The target is the mammalian nuclear receptor 2C2-associated protein. The site on it is a surface of strands bordered by loops and short helices, where charged side chains lie among small hydrophobic patches. The binder is a 117-residue nanobody.

Target sequence: MTHSLVCPETVSRVSSVLNRNTRQFGKKHLFDQDEETCWNSDQGPSQWVTLEFPQLIRVSQLQIQFQGGFSSRRGCLEGSQGTQALHKIVDFYPEDNNSLQTFPIPAAEVDRLKVTFEDATDFFGRVVIYHLRVLGEKV

Starting nanobody: QVQLVESGGGLVQAGGSLRLSCAASGISSSIVLAAWYRQDPGKQRALVARIFSSGYILYDDSVKGRFTISRDNAKNTVHLQMNSLKPEDTAVYYCNADFYDDDNDYWGQGTQVTVSS

Here is the predicted structure of the unmutated complex.
């Protein structure tokens, strides 16, 4: 059964937040399911989100909704178990639009994920994301 | 302001035990993830043990079976019981914690553990 895996105990971090205004643009807006709030990164050559889960998961799918004009042409998903180093799971290639896009993930058992967004469509390298959903099963 | 304060470090002979404690103050929310890191001179901090509020625990392989991490929700404290200490365990140990509904992670100032042969 495929379920949303992010929960209140999941610990997340992001690479940057526009003007360090975490209340308005911070990481919690990736997961709050509010259509009006988003994570707004600051400028830079790449942006990322890390997630640490309170149990092993088997991730199978990412869903991401960008704001058009502030998307990423290339994404990279990395993961690991326990104290192991992060390893690449898959590259994915979003389209520059406002739709909720779905990316299938080769099955991987992990307790930590890192999603890296590169080649931003914004000239200054900002990304704006309304939803980041991690789907799969608890192990 | 949020503070993490480590205690329980010191000098101990090889084979001995120490119990490190980390107390959080200045925050009303509960710990979601707490950890102990160690730092050797000239190196980056390395994870020793971590515990989620769910009870999911991870240990570095070098300390499994000798160290035990635990938490006390009522006191917002985290402990590291260090048994069968070896000279190689000598380092500065840091408490690290993440809290519910807080965007920051927090670090203590460190406590020295010295294990003599």
């Amino acid at each position: 059964m495929t379920h949303s895996l992010v929960c209140p105990e999941t610990v997340s971090r992001v690479s940057s937040v526009l003007n360090r205004n975490t209340r308005q643009f911070g990481k919690k807006h990736l997961f709050d399911q509010d259509e009006e709030t988003c994570w707004n990164s600051d400028q830079g050559p790449s942006q990322w989100v890390t997630l640490e889960f309170p149990q092993l998961i088997r991730v199978s799918q990412l869903q991401i909704q960008f704001q058009g004009g502030f998307s990423s042409r290339r994404g990279c998903l990395e993961g690991s178990q326990g104290t192991q180093a992060l390893h690449k799971i898959v590259d994915f290639y979003p389209e520059d639009n406002n739709s909720l896009q779905t990316f299938p993930i080769p099955a991987a058992e992990v307790d930590r994920l890192k999603v890296t967004f590169e080649d931003a469509t914004d000239f200054f390298g900002r990304v704006v994301i309304y939803h980041l959903r991690v789907l799969g099963e608890k192990v | 302001q949020v503070q993490l304060v480590e205690s329980g470090g010191g000098l101990v002979q090889a084979g001995g035990s120490l119990r490190l404690s980390c107390a959080a103050s200045g925050i009303s929310s509960s710990i979601v993830l707490a950890a102990w890191y160690r730092q050797d001179p000239g190196k980056q901090r390395a994870l020793v043990a971590r515990i989620f509020s769910s009870g999911y625990i991870l240990y570095d392989d070098s300390v499994k079976g000798r160290f035990t991490i635990s938490r006390d929700n009522a006191k917002n404290t985290v402990h590291l019981q260090m048994n069968s200490l070896k000279p190689e365990d000598t380092a500065v140990y840091y408490c690290n914690a993440d809290f519910y509904d807080d965007d920051n992670d927090y670090w203590g100032q460190g406590t020295q553990v010295t294990v003599s042969s």

Every structure and outcome here comes from computation, and no affinity has been measured. Numbering runs sequentially along each chain rather than by an antibody scheme. Mutations are always in the nanobody, and each variant builds on the running best, initially the starting design.

Phe52Tyr adds a hydroxyl to a CDR2 ring that rests against the target's Glu52, Phe53 and Pro54. Predicted affinity turns out far lower. The variant has no reliable docked position, so we can only infer that this patch cannot accommodate the hydroxyl.

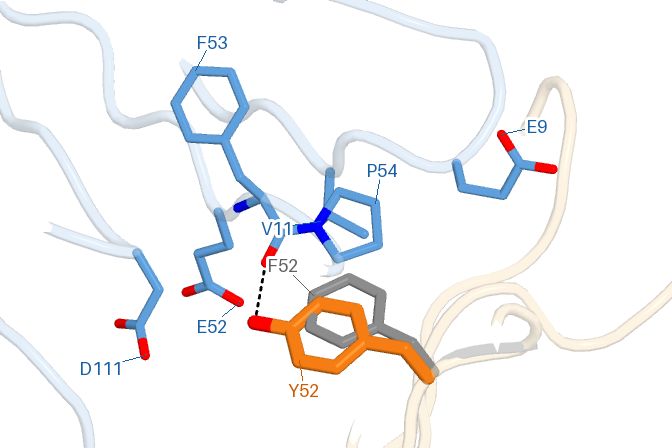
Phe52Tyr, with the old side chain in gray, the new one in orange and target residues, including Glu52, Phe53 and Pro54, in blue. In every panel, a dashed line is a polar contact in that particular model; a bond that most other predictions lack is treated as absent in the text.

Asp103Glu lengthens a CDR3 residue that hydrogen-bonds to the target's Thr22 and also touches its Lys27. With this mutation, we see tighter predicted binding, and it is carried forward. Glutamate touches both residues but loses the hydrogen bond. Its longer reach may place the negative charge better among the nearby target lysines.

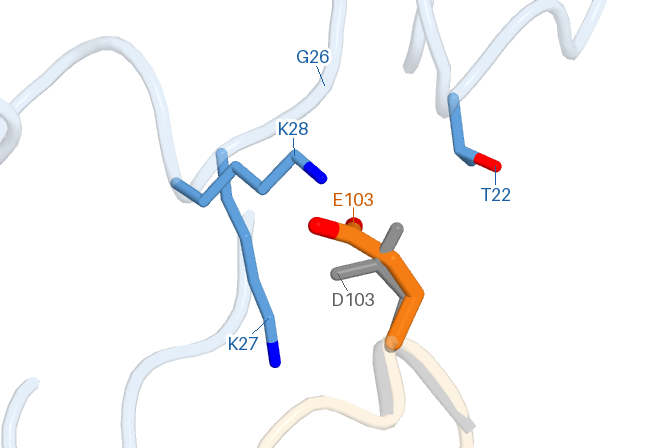
Asp103Glu beside target Thr22, Gly26, Lys27 and Lys28.

Asp105Phe replaces a CDR3 residue that forms a salt bridge with the target's Arg13. This variant is predicted to underperform the running best. The ring still lies against Arg13, but the salt bridge is gone, as is the bond from binder Ser54 to the target backbone. New hydrogen bonds from binder Asp60 and Asn96 apparently fail to compensate.

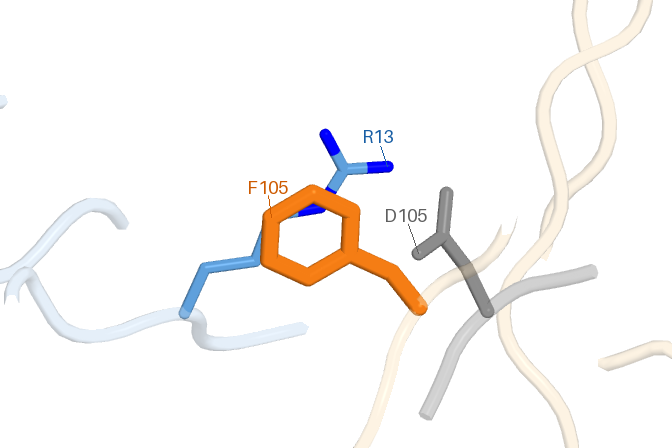
Asp105Phe beside target Arg13.

Ser54Asp puts a charge on a CDR2 residue that hydrogen-bonds to the backbone of target Pro54. What it does is sharply reduce predicted binding. No dependable complex emerges. One possible reason is repulsion between the aspartate and the target's nearby Glu9.

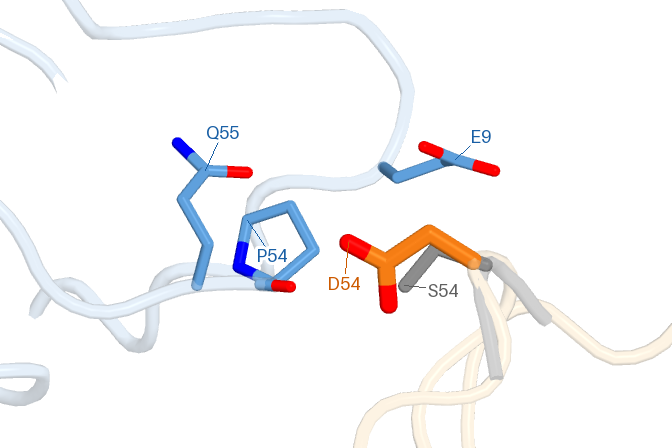
Ser54Asp laid onto the earlier design's pose, near target Glu9, Pro54 and Gln55.

Tyr100Asn shrinks a CDR3 residue that leans on the target's Pro8 and Glu9 and hydrogen-bonds to the latter. It yields a much looser binder in the prediction. Asparagine makes no lasting contact with the target, probably because it is too short, and binder Ser54 loses its bond to the target backbone too.

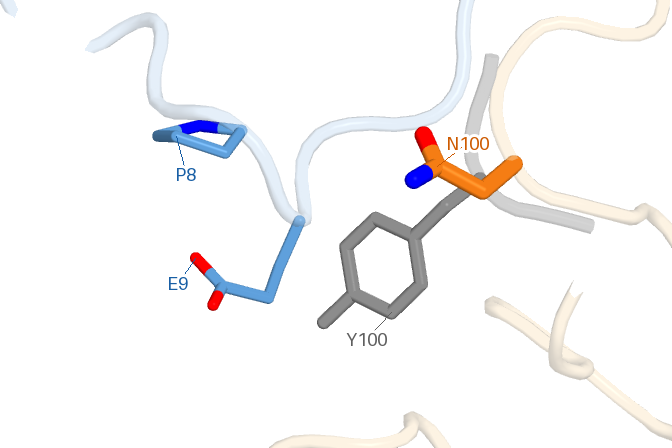
Tyr100Asn beside target Pro8 and Glu9.

Leu33Phe+Phe52Tyr enlarges a CDR1 residue touching target Val11 and again alters the ring against target Glu52, Phe53 and Pro54. Relative to the running best, the pair is expected to bind far worse. The nanobody cannot be placed with confidence. Since Phe52Tyr did the same alone, this says little about Leu33Phe.

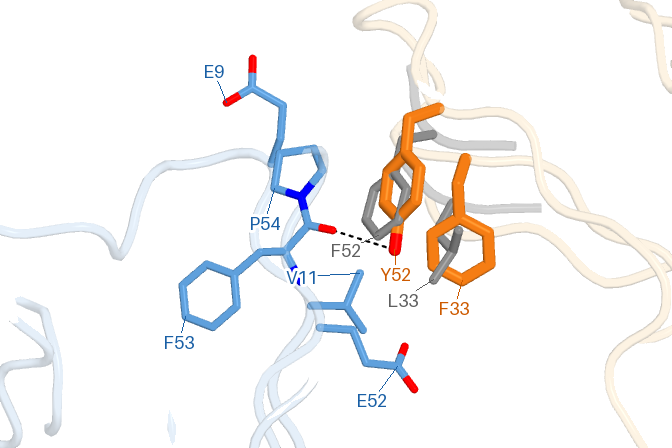
Leu33Phe+Phe52Tyr near target Val11, Glu52, Phe53 and Pro54.

Tyr56His changes a CDR2 ring that spans the target's Pro54, Gln55 and Asp111 and hydrogen-bonds to that aspartate. Computed affinity turns out lower. Histidine keeps only the Pro54 contact, and other contacts shift around it. The smaller ring seems unable to cover the same ground.

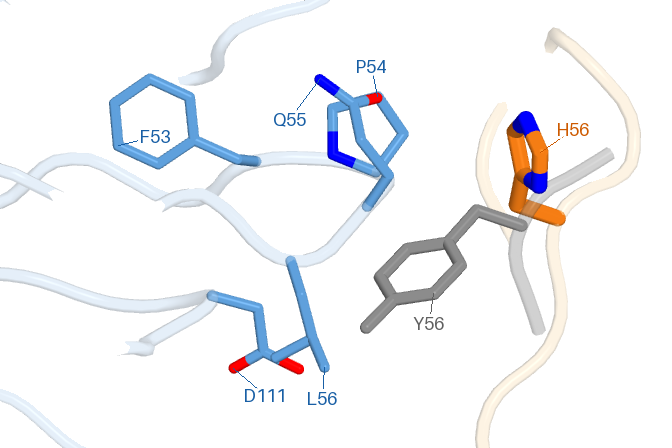
Tyr56His near target Pro54, Gln55 and Asp111.

Tyr56Arg swaps the same tyrosine, next to target Asp111, for a positive side chain. If we introduce it, we see much looser predicted binding, with no convincing binding mode. A nearby opposite charge is evidently not enough, perhaps because binder Arg50 already pairs with Asp111.

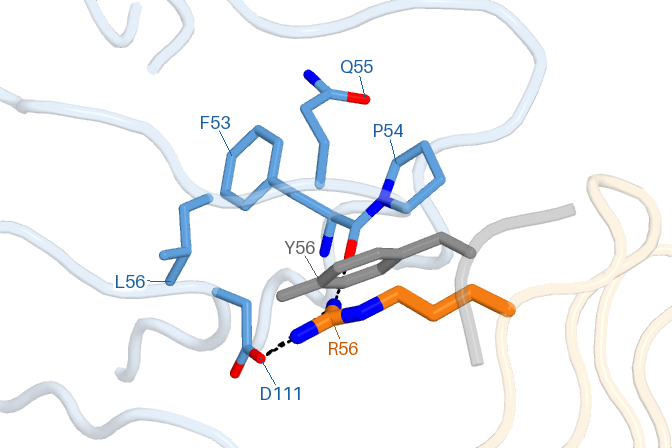
Tyr56Arg near target Pro54, Gln55 and Asp111.

Leu58Asn puts a polar side chain where CDR2 meets the target's Gly82. The nanobody carrying it outperforms the running best in modelled binding and takes its place. Asparagine keeps the Gly82 contact, while binder Glu103 gains backbone-mediated hydrogen bonds with target Lys27 and Lys28. A compact amide may suit the exposed backbone of a glycine loop better than leucine does.

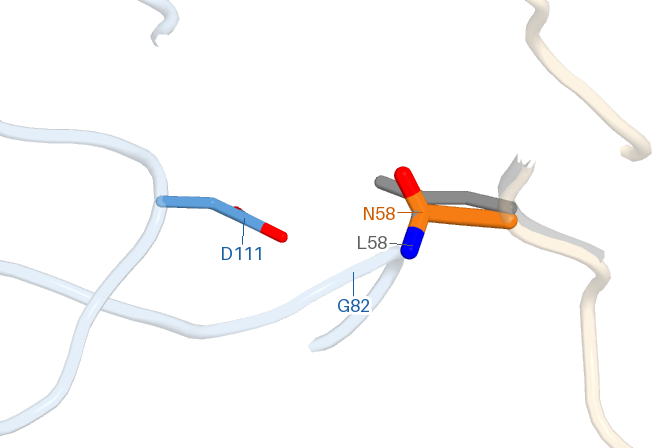
Leu58Asn near target Gly82 and Asp111.

Tyr56Ser removes the ring that covers target Pro54, Gln55 and Asp111. Its effect is to reduce predicted binding. Serine touches Pro54 and hydrogen-bonds to its backbone but gives up the other partners, and binder Val32 parts from target Glu9. In this design, the new bond apparently does not repay those losses.

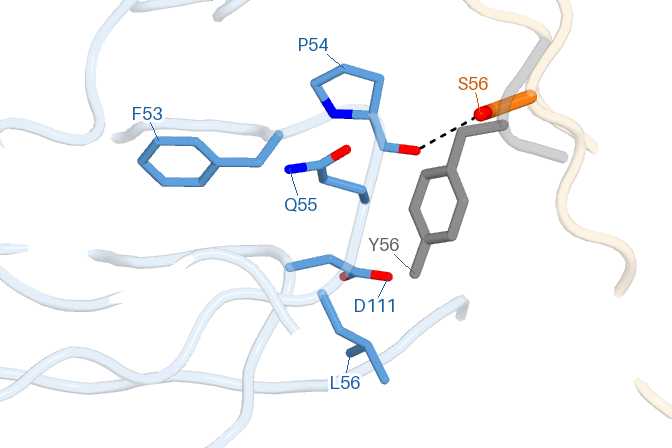
Tyr56Ser near target Pro54, Gln55 and Asp111.

Tyr59Thr+Asp105Phe changes a residue that only grazes target Thr83, along with the aspartate paired with target Arg13. Together they yield a tighter predicted binder, and both are kept. Threonine still only grazes Thr83, and phenylalanine lies against Arg13 without a salt bridge. Elsewhere, binder Val32 leaves target Glu9 and binder Glu103 loses its bond to target Lys27. These contacts do not explain the gain, and neither mutation can be credited alone from this variant.

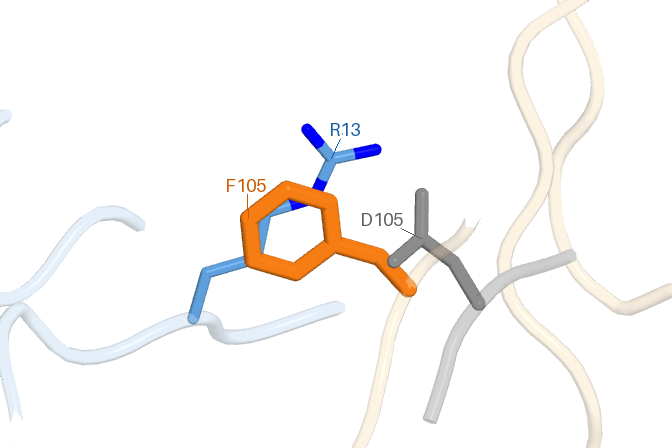
Asp105Phe beside target Arg13.

Tyr56Ser now returns on this new background, where the tyrosine still touches target Pro54, Gln55 and Asp111. Relative to the running best, it is expected to bind better, and it is carried forward. Serine again bonds to the Pro54 backbone, but now binder Phe105 also reaches target Trp48. Removing the ring may let the nanobody settle so that Phe105 fits more fully, which would explain why the same mutation fares differently here.

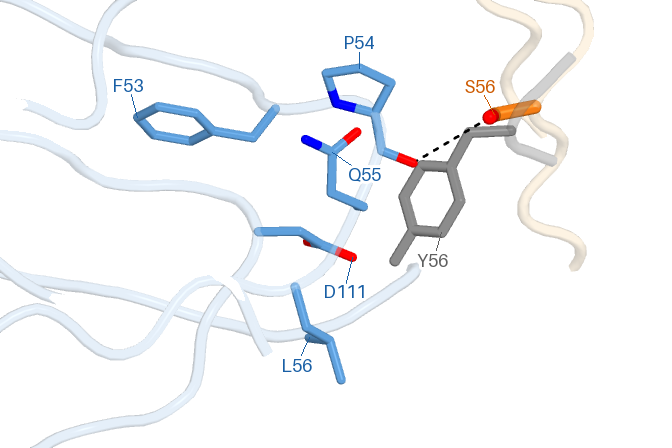
Tyr56Ser with target Pro54, Gln55 and Asp111.

Ser54Asn alters a residue that by now only brushes target Pro54. Predicted affinity turns out about the same, so serine stays. Asparagine makes equally little contact, suggesting that a neutral replacement has little to gain or lose here.

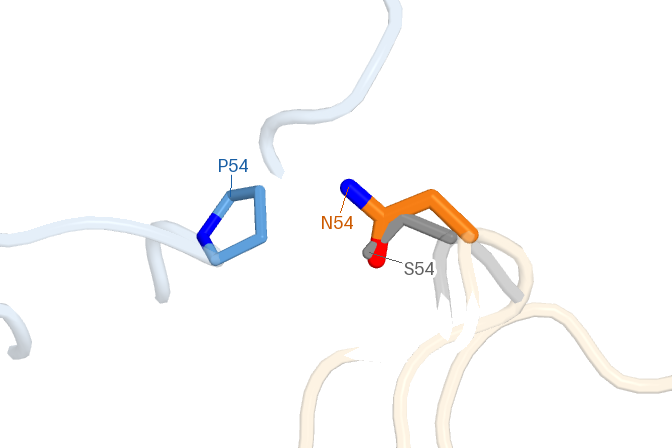
Ser54Asn beside target Pro54.

Asn58Met replaces the amide against target Gly82 with a longer, nonpolar side chain. With it, we see looser modelled binding. Methionine touches target Thr83 as well as Gly82, and binder Arg50 and Ser54 gain hydrogen bonds, but binder Ser56 no longer sits snugly on target Pro54. The extra length may nudge CDR2 out of place.

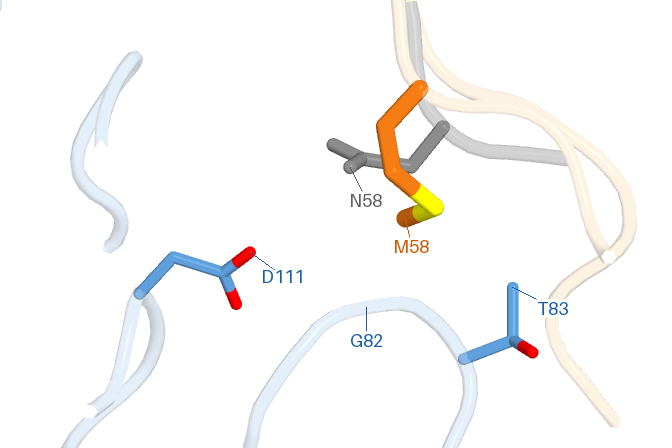
Asn58Met near target Gly82, Thr83 and Asp111.

Phe105Asp restores the original aspartate in place of the ring lying against target Arg13 and Trp48. This variant is predicted to fall short of the running best. The Arg13 salt bridge returns, but the Trp48 contact disappears. That isolates a benefit of Phe105 in this background, where a ring reaching both residues seems worth more than the charge pair.

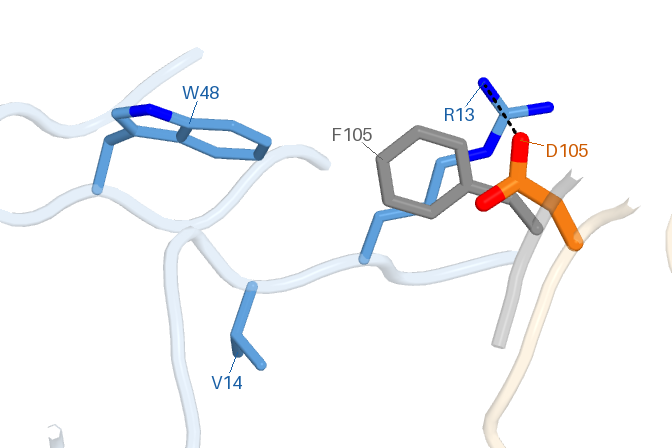
Phe105Asp near target Arg13, Val14 and Trp48.

Asn58Leu puts the original leucine back where asparagine meets target Gly82. What this does is weaken predicted binding. Leucine touches target Gly82 and Thr83, while binder Arg50 bonds to the backbone of target Phe53 and moves away from target Arg112. Those changes look helpful, so the contacts do not explain the loss, though it agrees with the earlier preference for asparagine.

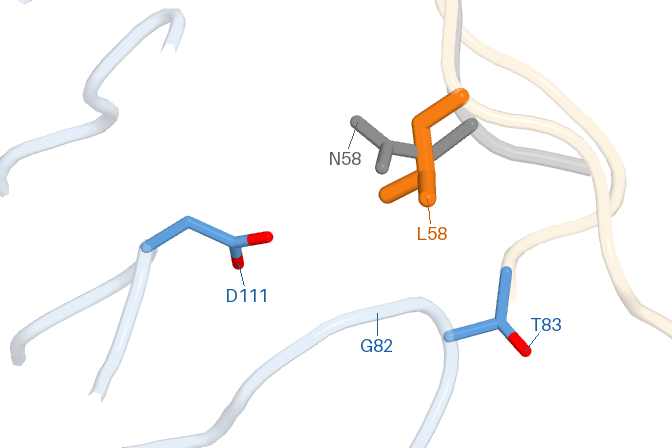
Asn58Leu near target Gly82, Thr83 and Asp111.

Asn58Tyr brings a large ring to the same contact with target Gly82. It yields a far looser binder by prediction. Tyrosine touches target Gly82 and Asp111 and hydrogen-bonds to the target backbone at Phe53 and Pro54. Added contacts need not mean a better fit, and the bulk may disturb how the rest of CDR2 sits.

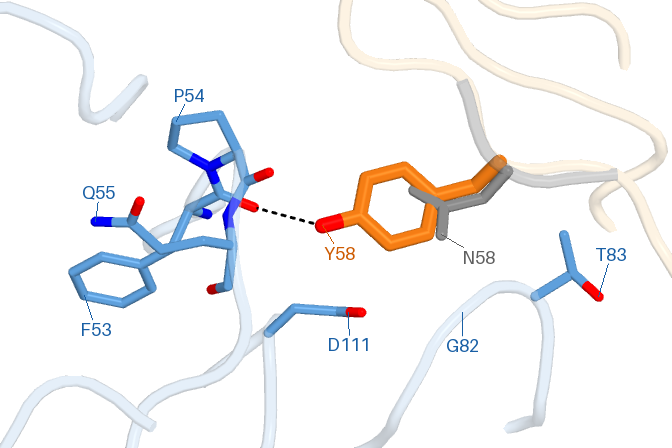
Asn58Tyr near target Phe53, Pro54, Gly82 and Asp111.

The best design overall carries Tyr56Ser+Leu58Asn+Tyr59Thr+Asp103Glu+Asp105Phe. It is predicted to bind far better than the starting nanobody, and its interface is modelled with confidence.

Final nanobody: QVQLVESGGGLVQAGGSLRLSCAASGISSSIVLAAWYRQDPGKQRALVARIFSSGSINTDDSVKGRFTISRDNAKNTVHLQMNSLKPEDTAVYYCNADFYDDENFYWGQGTQVTVSS

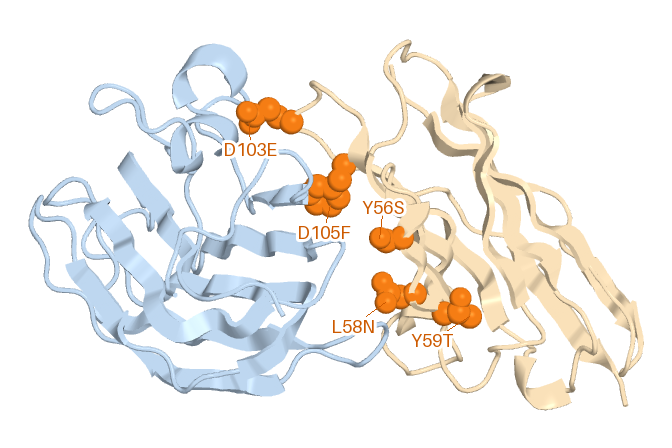
The whole final complex, with the target in pale blue, the nanobody in pale orange and side chains that differ from the start as orange spheres.

Against this target, the predictions favor a hydrophobic center flanked by matched charges. Binder Val32, Leu33 and Phe52 gather on target Val11, with Phe52 extending across the target's Glu52, Phe53 and Pro54. Binder Arg50 pairs with target Glu52 and Asp111, and binder Asp98 with target Arg13, although no variant tests these salt bridges.

Around that center, the favored binder has glutamate at 103, which ends up in a salt bridge with target Lys28, and a compact, polar asparagine at 58 against target Gly82. It also has phenylalanine at 105 against target Arg13 and Trp48, and serine at 56 bonding to the backbone of target Pro54. These two depend on context: each lowers predicted binding in an earlier design, yet each helps when the other is present along with Asn58 and Thr59.

On the binder, the predictions argue against tyrosine at 52, aspartate at 54, histidine or arginine at 56, larger or more hydrophobic side chains at 58, and trading the ring at 100 for asparagine.